User: How does this 81-residue minibinder sit on its target, an acylphosphatase from an uncultured Roseobacter species?

Target sequence: MTCGAILTLTGQLSAESALPWIHHRGQLLNLAGWVRREDDQTIRMALAGPEPLIEAMEIACSLGPGDVLVDTITRARHTFDEKPDTFVML

Starting design: SRRLRRLVLIILIEFQIYLEELGKPMSERDLRIARFNIEKYVRWMRDAGVAEDVVQRALRRLRRMLRETAERKAREYAASQ

The predicted pose of the binder on its target:
Amino acid sequence: MTCGAILTLTGQLSAESALPWIHHRGQLLNLAGWVRREDDQTIRMALAGPEPLIEAMEIACSLGPGDVLVDTITRARHTFDEKPDTFVML
Amino acid sequence: SRRLRRLVLIILIEFQIYLEELGKPMSERDLRIARFNIEKYVRWMRDAGVAEDVVQRALRRLRRMLRETAERKAREYAASQ
């Protein structure tokens, strides 16, 4: 069953490796959607896929790569206008 | 529940992967952030409804994982000097 979610990470996220790391993790989990840096303290992503895989992504992104500090991660329900089939870095 | 058991399992798996990605040896900053991340996971498990005895066992395991990985990386670094 496919679910939709928005995850918002806040913290010290300026490292250039952060966005590619998140993108790779989402691809490994076969999630669809997008990830985008809002600023040096905020990264947002939209995910489509089975709930257990979205949860795994949430758990992984709460840590991030070793050169960031994720203070918070929040999740909200999201409805895609069209179901995505790839996970893109915006 | 099955959902809660999955949560705890994934937390342990992801934490070990995270620890391997930190420095060798782990810096004081690495250790401080790792301890902060343990507290985030403990809060997450509690908020999700994981029984407190399970949370405490997971907390002890997370702390052991941090200590053992940090010690191993220190030994490996020393051996490479």

Model: All structures and binding changes here are computed from modelled interfaces, not measured. Binder helix 1 lays Leu7, Ile10 and Tyr18 along a target helix bearing Ala56, Ile59 and Leu63, while its Arg6 and Glu14 form salt bridges with the target's Glu55 and Arg25. From binder helix 2, Asn37, Tyr41 and Trp44 meet the same target helix, Ile33 and Phe36 cover Leu69 on a strand, and Lys40 hydrogen-bonds to the target's backbone.

User: Each mutant is built on the incumbent, the best design so far, and compared with it. What does Ile10Ala+Glu14Lys do?

Model: The predicted effect is strongly negative, and no reliable pose emerges. Alanine shrinks a side chain that covered the target's Ala56 and Ile59, while lysine puts a positive charge where glutamate paired with Arg25. Either could be responsible.

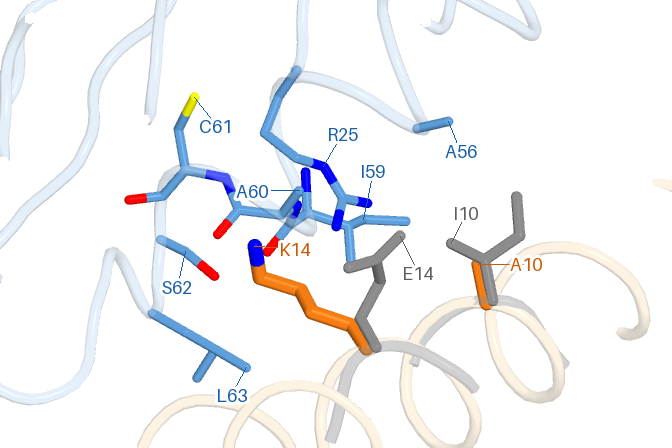
Ile10Ala+Glu14Lys overlaid on the earlier pose near Arg25, Ala56 and Ile59, with old side chains gray, new ones orange and target residues blue. These views use one predicted model apiece and draw its polar contacts as dashes; the discussion ignores those that don't recur across predictions.

User: What about Arg29Lys, in helix 2?

Model: It is disfavored by the calculation. Arginine grazes the target's Gly66, whereas lysine makes no lasting contact. The charge is unchanged, so arginine's reach or broader hydrogen-bonding group may matter.

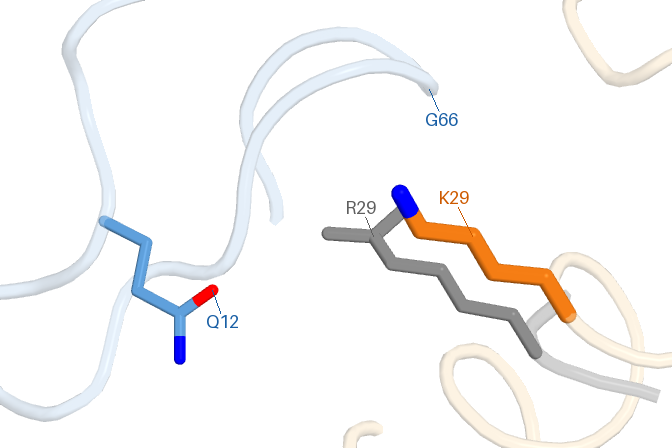
Arg29Lys near the target's Gln12 and Gly66.

User: And Lys40Asn?

Model: This is predicted to be severely damaging. Lysine hydrogen-bonds to the backbone of the target's Ser62 and Val70, and the mutant has no dependable placement. Asparagine is probably too short to bridge those sites, and it lacks the charge that suits carbonyl oxygens.

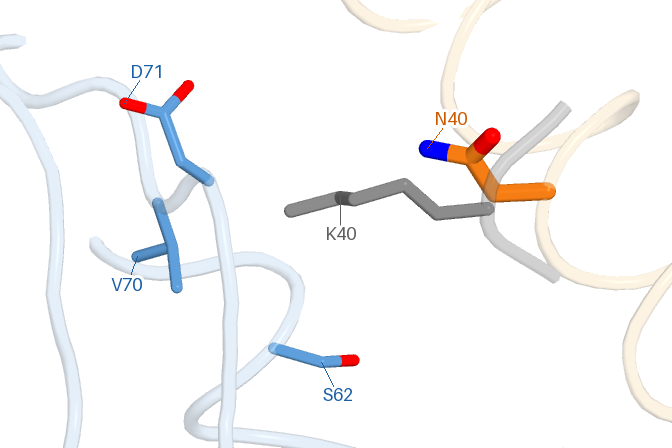
Lys40Asn beside the target's Ser62, Val70 and Asp71.

User: How does Lys24Pro, in the binder's loop, fare?

Model: The predicted effect is positive, making this the incumbent. Neither residue holds a contact with the target, although binder Ile11 now rests against the target's Ile59. Proline may stiffen the loop and help position the helices.

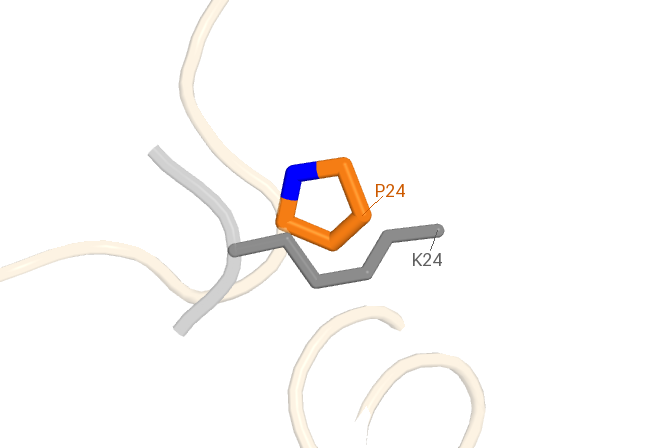
Lys24Pro, with no target residue near enough to draw.

User: What happens with Glu21Met+Asp30Thr?

Model: The pair is predicted to be deleterious. Binder Glu21 hydrogen-bonds to the target's Trp21, while methionine only leans against it. Threonine gives up Asp30's faint touch on the target's Gly66, and binder Phe36 leaves Asp71. The lost hydrogen bond is a plausible cause, but the mutations are not separated.

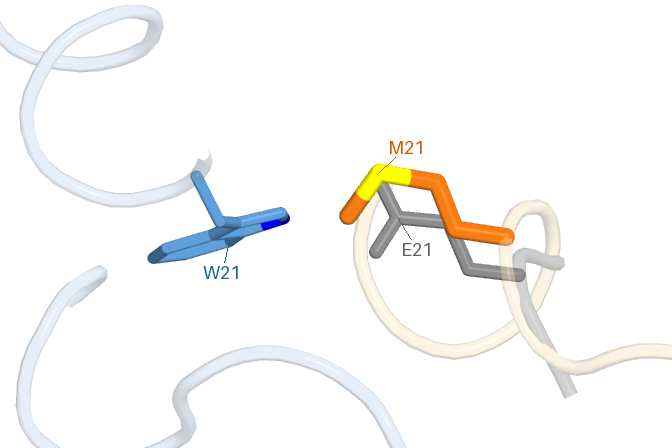
Glu21Met next to the target's Trp21.

User: And Leu22Met, in the loop?

Model: The calculation strongly disfavors it. Both side chains just brush the target's Gly66, so the contacts do not explain the drop.

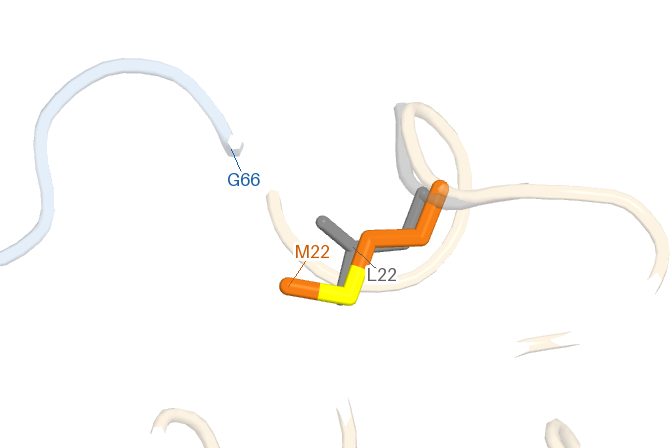
Leu22Met near the target's Gly66.

User: What comes of Glu14Asn+Trp44Gln?

Model: The predicted effect is heavily negative. Asn14 still meets the target's Ile59 and Ala60, but the salt bridge to Arg25 becomes a hydrogen bond. Gln44 hydrogen-bonds to Ser62, giving up tryptophan's broad coverage of Glu58, Ile59, Ser62 and Ile73. Binder Glu21 also loses its bond to Trp21. Less buried surface may contribute, though neither mutation can be singled out.

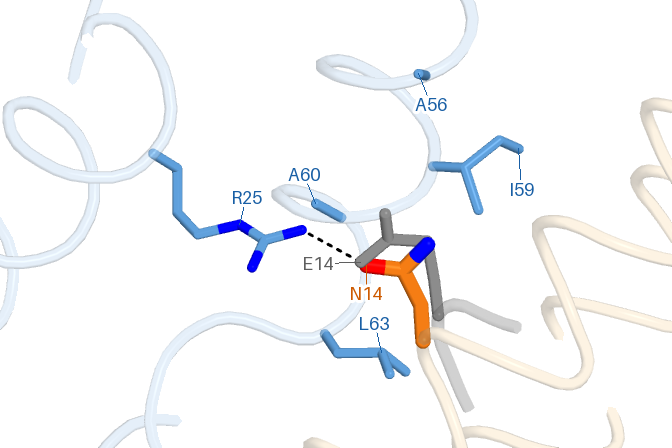
Glu14Asn among the target's Arg25, Ile59 and Ala60.

User: How about Tyr18Ser?

Model: It is predicted to be highly deleterious. Serine still touches the target's Leu63, but presumably shields far less of it than an aromatic ring does. Binder Phe36 also loses contact with the target's Asp71.

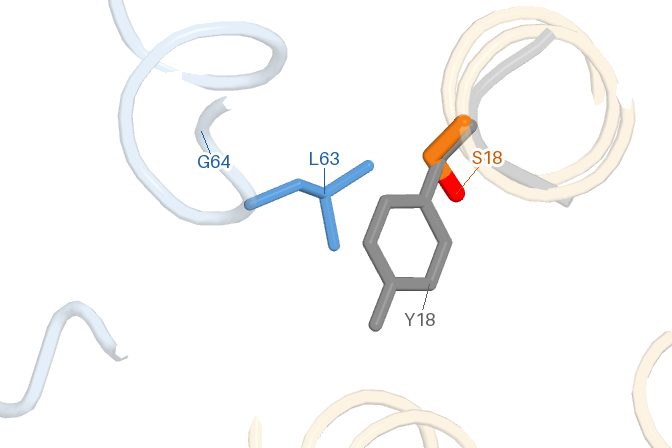
Tyr18Ser by the target's Leu63 and Gly64.

User: And the same exchange in helix 2, Tyr41Ser?

Model: This one is favored by the calculation and becomes the incumbent, keeping Pro24. Tyrosine lay against the target's Ile59 and Leu63 and hydrogen-bonded to the Ile59 backbone. Serine keeps none of that, and binder Leu7 also leaves Ile59. However, binder Phe15 now reaches Leu63, and Arg29 hydrogen-bonds to the Gly66 backbone. The bulky ring may have kept its neighbors from settling onto the target.

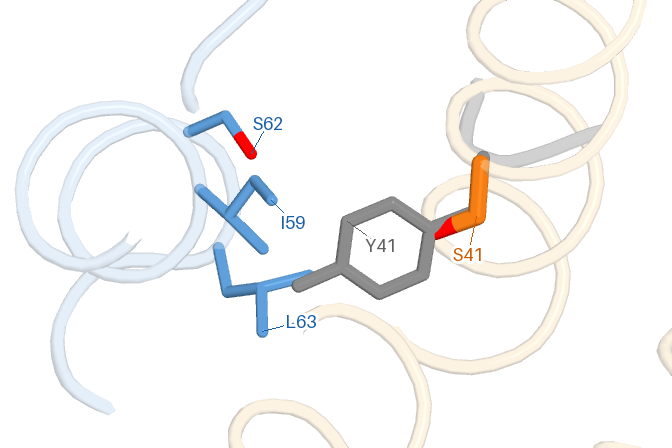
Tyr41Ser opposite the target's Ile59, Ser62 and Leu63.

User: What does Glu14Gln do?

Model: It is predicted to be neutral, so the incumbent stays. Glutamine loses the salt bridge to the target's Arg25 but keeps Ile59 and adds Ala60. Binder Glu21 now pairs with Arg25, which may compensate.

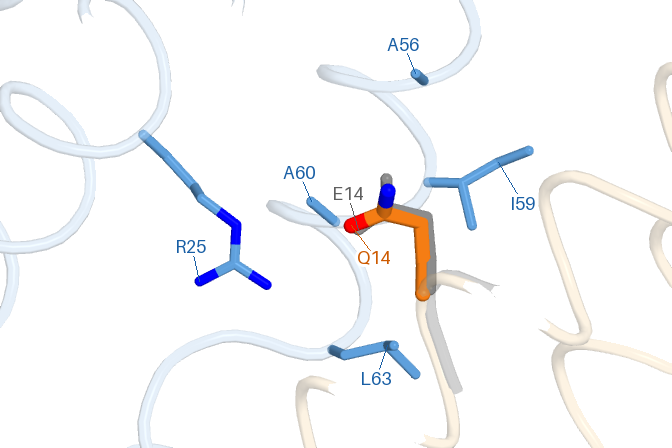
Glu14Gln near the target's Arg25, Ile59 and Ala60.

User: And Glu14Gln+Ile33Val?

Model: The combination is predicted to be tolerated, with no real gain, and is not kept. Gln14 again trades the salt bridge for contact with the target's Ala60. Valine only skims Val68 and Leu69, where isoleucine sat firmly on Leu69. Since Glu14Gln alone changes little, the smaller residue at 33 appears to cost little too.

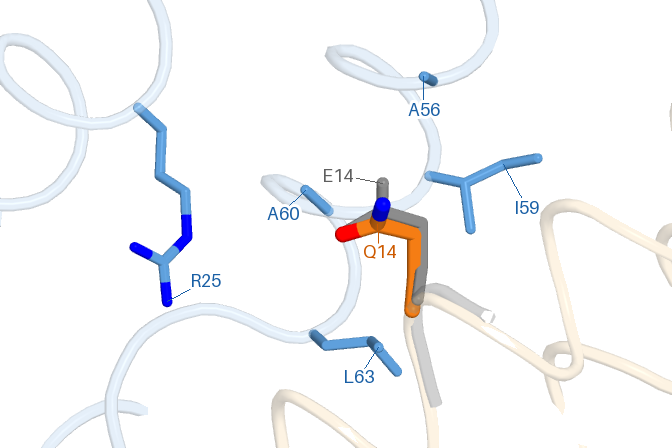
Glu14Gln from the double mutant, with the target's Arg25, Ile59 and Ala60.

User: What about Trp44Arg?

Model: The predicted effect is sharply negative. Tryptophan's contacts with the target's Glu58, Ile59, Ser62 and Ile73 vanish, and arginine finds no stable partner. The pose shifts, parting binder Phe15 from Leu63 and Arg29 from Gly66. With only serine at 41, the tryptophan may be what anchors this end of helix 2.

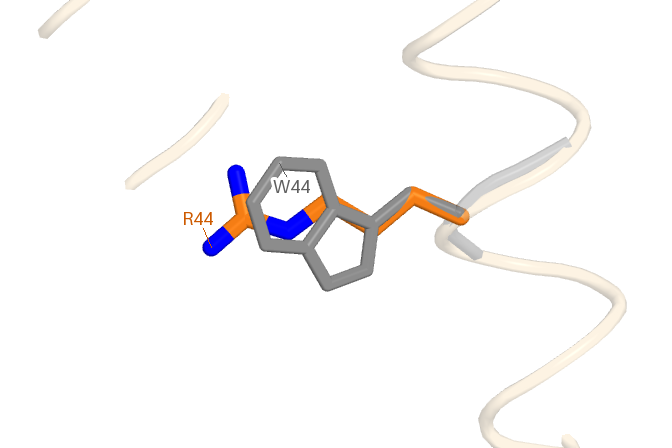
Trp44Arg with the old binder overlaid on the new pose, and no target residue near enough to draw.

User: How does Leu22Val compare with the incumbent?

Model: It is predicted to be damaging. Valine grazes the target's Gly66 much as leucine does, but binder Arg29 loses its backbone hydrogen bond there. As methionine also scores poorly, leucine's particular shape may support the binder's loop.

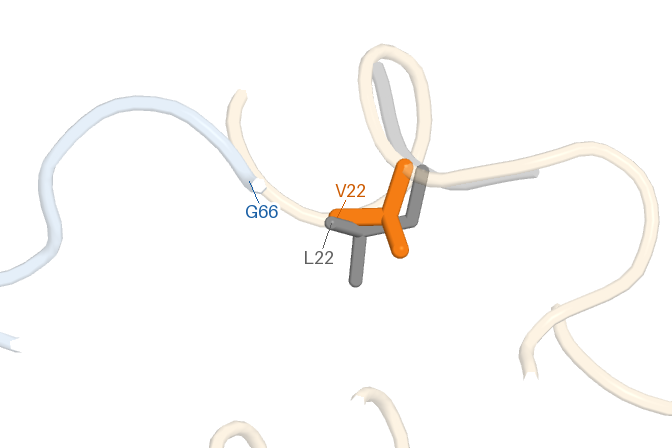
Leu22Val beside the target's Gly66.

User: And Asn37Asp?

Model: It is strongly disfavored by the calculation, which cannot settle on a pose. Asparagine lies against the target's Leu63. Aspartate is nearly the same size, so the likely problem is burying a negative charge beside a hydrophobic residue.

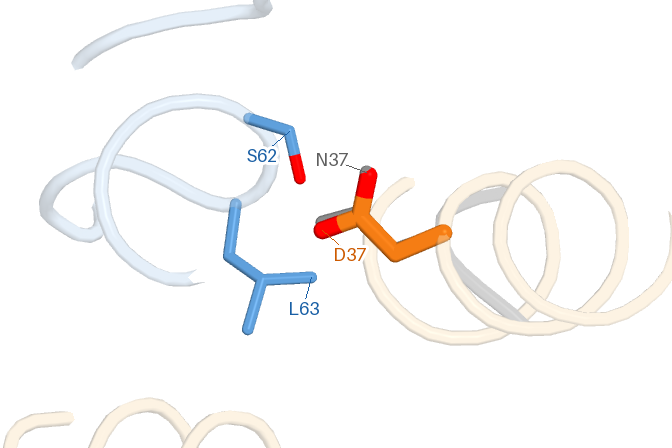
Asn37Asp overlaid on the earlier pose, by the target's Ser62 and Leu63.

User: What happens with Ser41Leu+Trp44Arg?

Model: Together they are predicted to be beneficial, and both enter the incumbent. Leucine reaches the target's Leu63, which serine did not. Arginine replaces tryptophan's broad contact with salt bridges to the target's Glu55 and Glu58. Trp44Arg alone scores far worse on the same background, so Leu41 evidently changes what arginine can do, perhaps by holding the helix where the charges can pair. Without Ser41Leu alone, arginine's own contribution remains unknown.

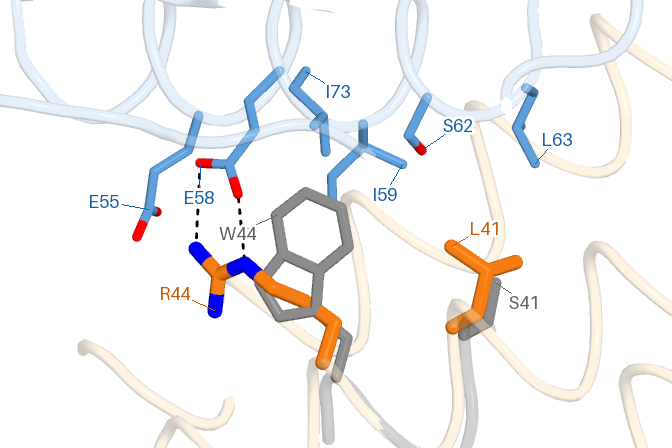
Ser41Leu+Trp44Arg facing the target's Glu55, Glu58, Ile59 and Leu63.

User: What about Ile17Val?

Model: The predicted effect is negligible, and the incumbent is unchanged. Both residues sit at the fringe of the target's Arg25, where one methyl group seems to matter little.

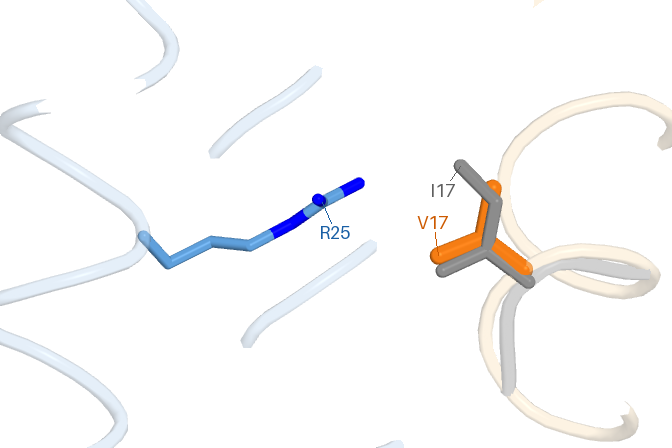
Ile17Val near the target's Arg25.

User: And Glu14Asp+Leu41Phe?

Model: This mutant is predicted to be deleterious. Aspartate keeps the target's Arg25 and Ile59 but loses Ala60, while phenylalanine adds Ile59 to the Leu63 contact. Elsewhere, binder Arg3, Leu22 and Arg29 gain contacts with Glu55, Gly66 and Gln12, respectively, but binder Ile10, Phe15 and Glu21 lose theirs with Glu55, Leu63 and Trp21. A ring at 41 may crowd out Phe15, as tyrosine seemed to, though the shorter residue at 14 could also be responsible.

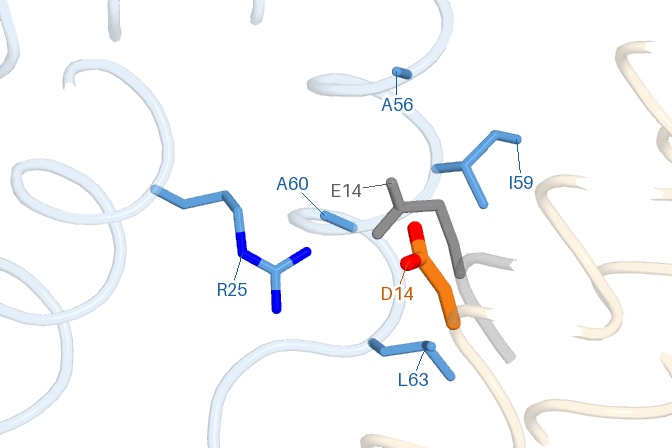
Glu14Asp beside the target's Arg25, Ile59 and Ala60.

User: Which design comes out best overall?

Model: The one carrying Lys24Pro+Tyr41Leu+Trp44Arg relative to the start. Its predicted binding is far better than the starting design's, and its interface is modelled with confidence.

Final design: SRRLRRLVLIILIEFQIYLEELGPPMSERDLRIARFNIEKLVRRMRDAGVAEDVVQRALRRLRRMLRETAERKAREYAASQ

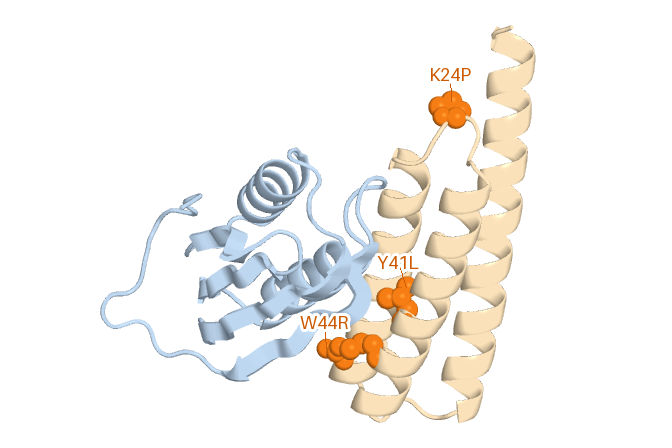
The whole final complex, with the target pale blue, the binder pale orange and side chains that differ from the start as orange spheres.

User: What does this target want from a binder?

Model: The predictions favor hydrophobic cover over the target's Ile59 and Leu63, supplied by binder Ile10, Ile11, Phe15, Tyr18 and Leu41, with Ile33 and Phe36 over Leu69. They favor a large residue at binder position 18, an uncharged one at 37, and lysine at 40 to reach the target's backbone. Around that core, binder Arg6 and Arg44 meet the acidic Glu55 and Glu58 patch, Arg29 bonds to the Gly66 backbone, and Glu21 bonds to Trp21. Position 14 accepts glutamate or glutamine near the target's Arg25, and valine is tolerated at 17 and 33. In the binder's loop, Leu22 and Pro24 are preferred despite little or no direct contact.

The predictions argue against a negative charge at 37, short residues at 18 or 40, lysine at 29, and probably an aromatic ring at 41. Positions 41 and 44 are best chosen together, since arginine at 44 is favored alongside leucine at 41 and strongly disfavored alongside serine.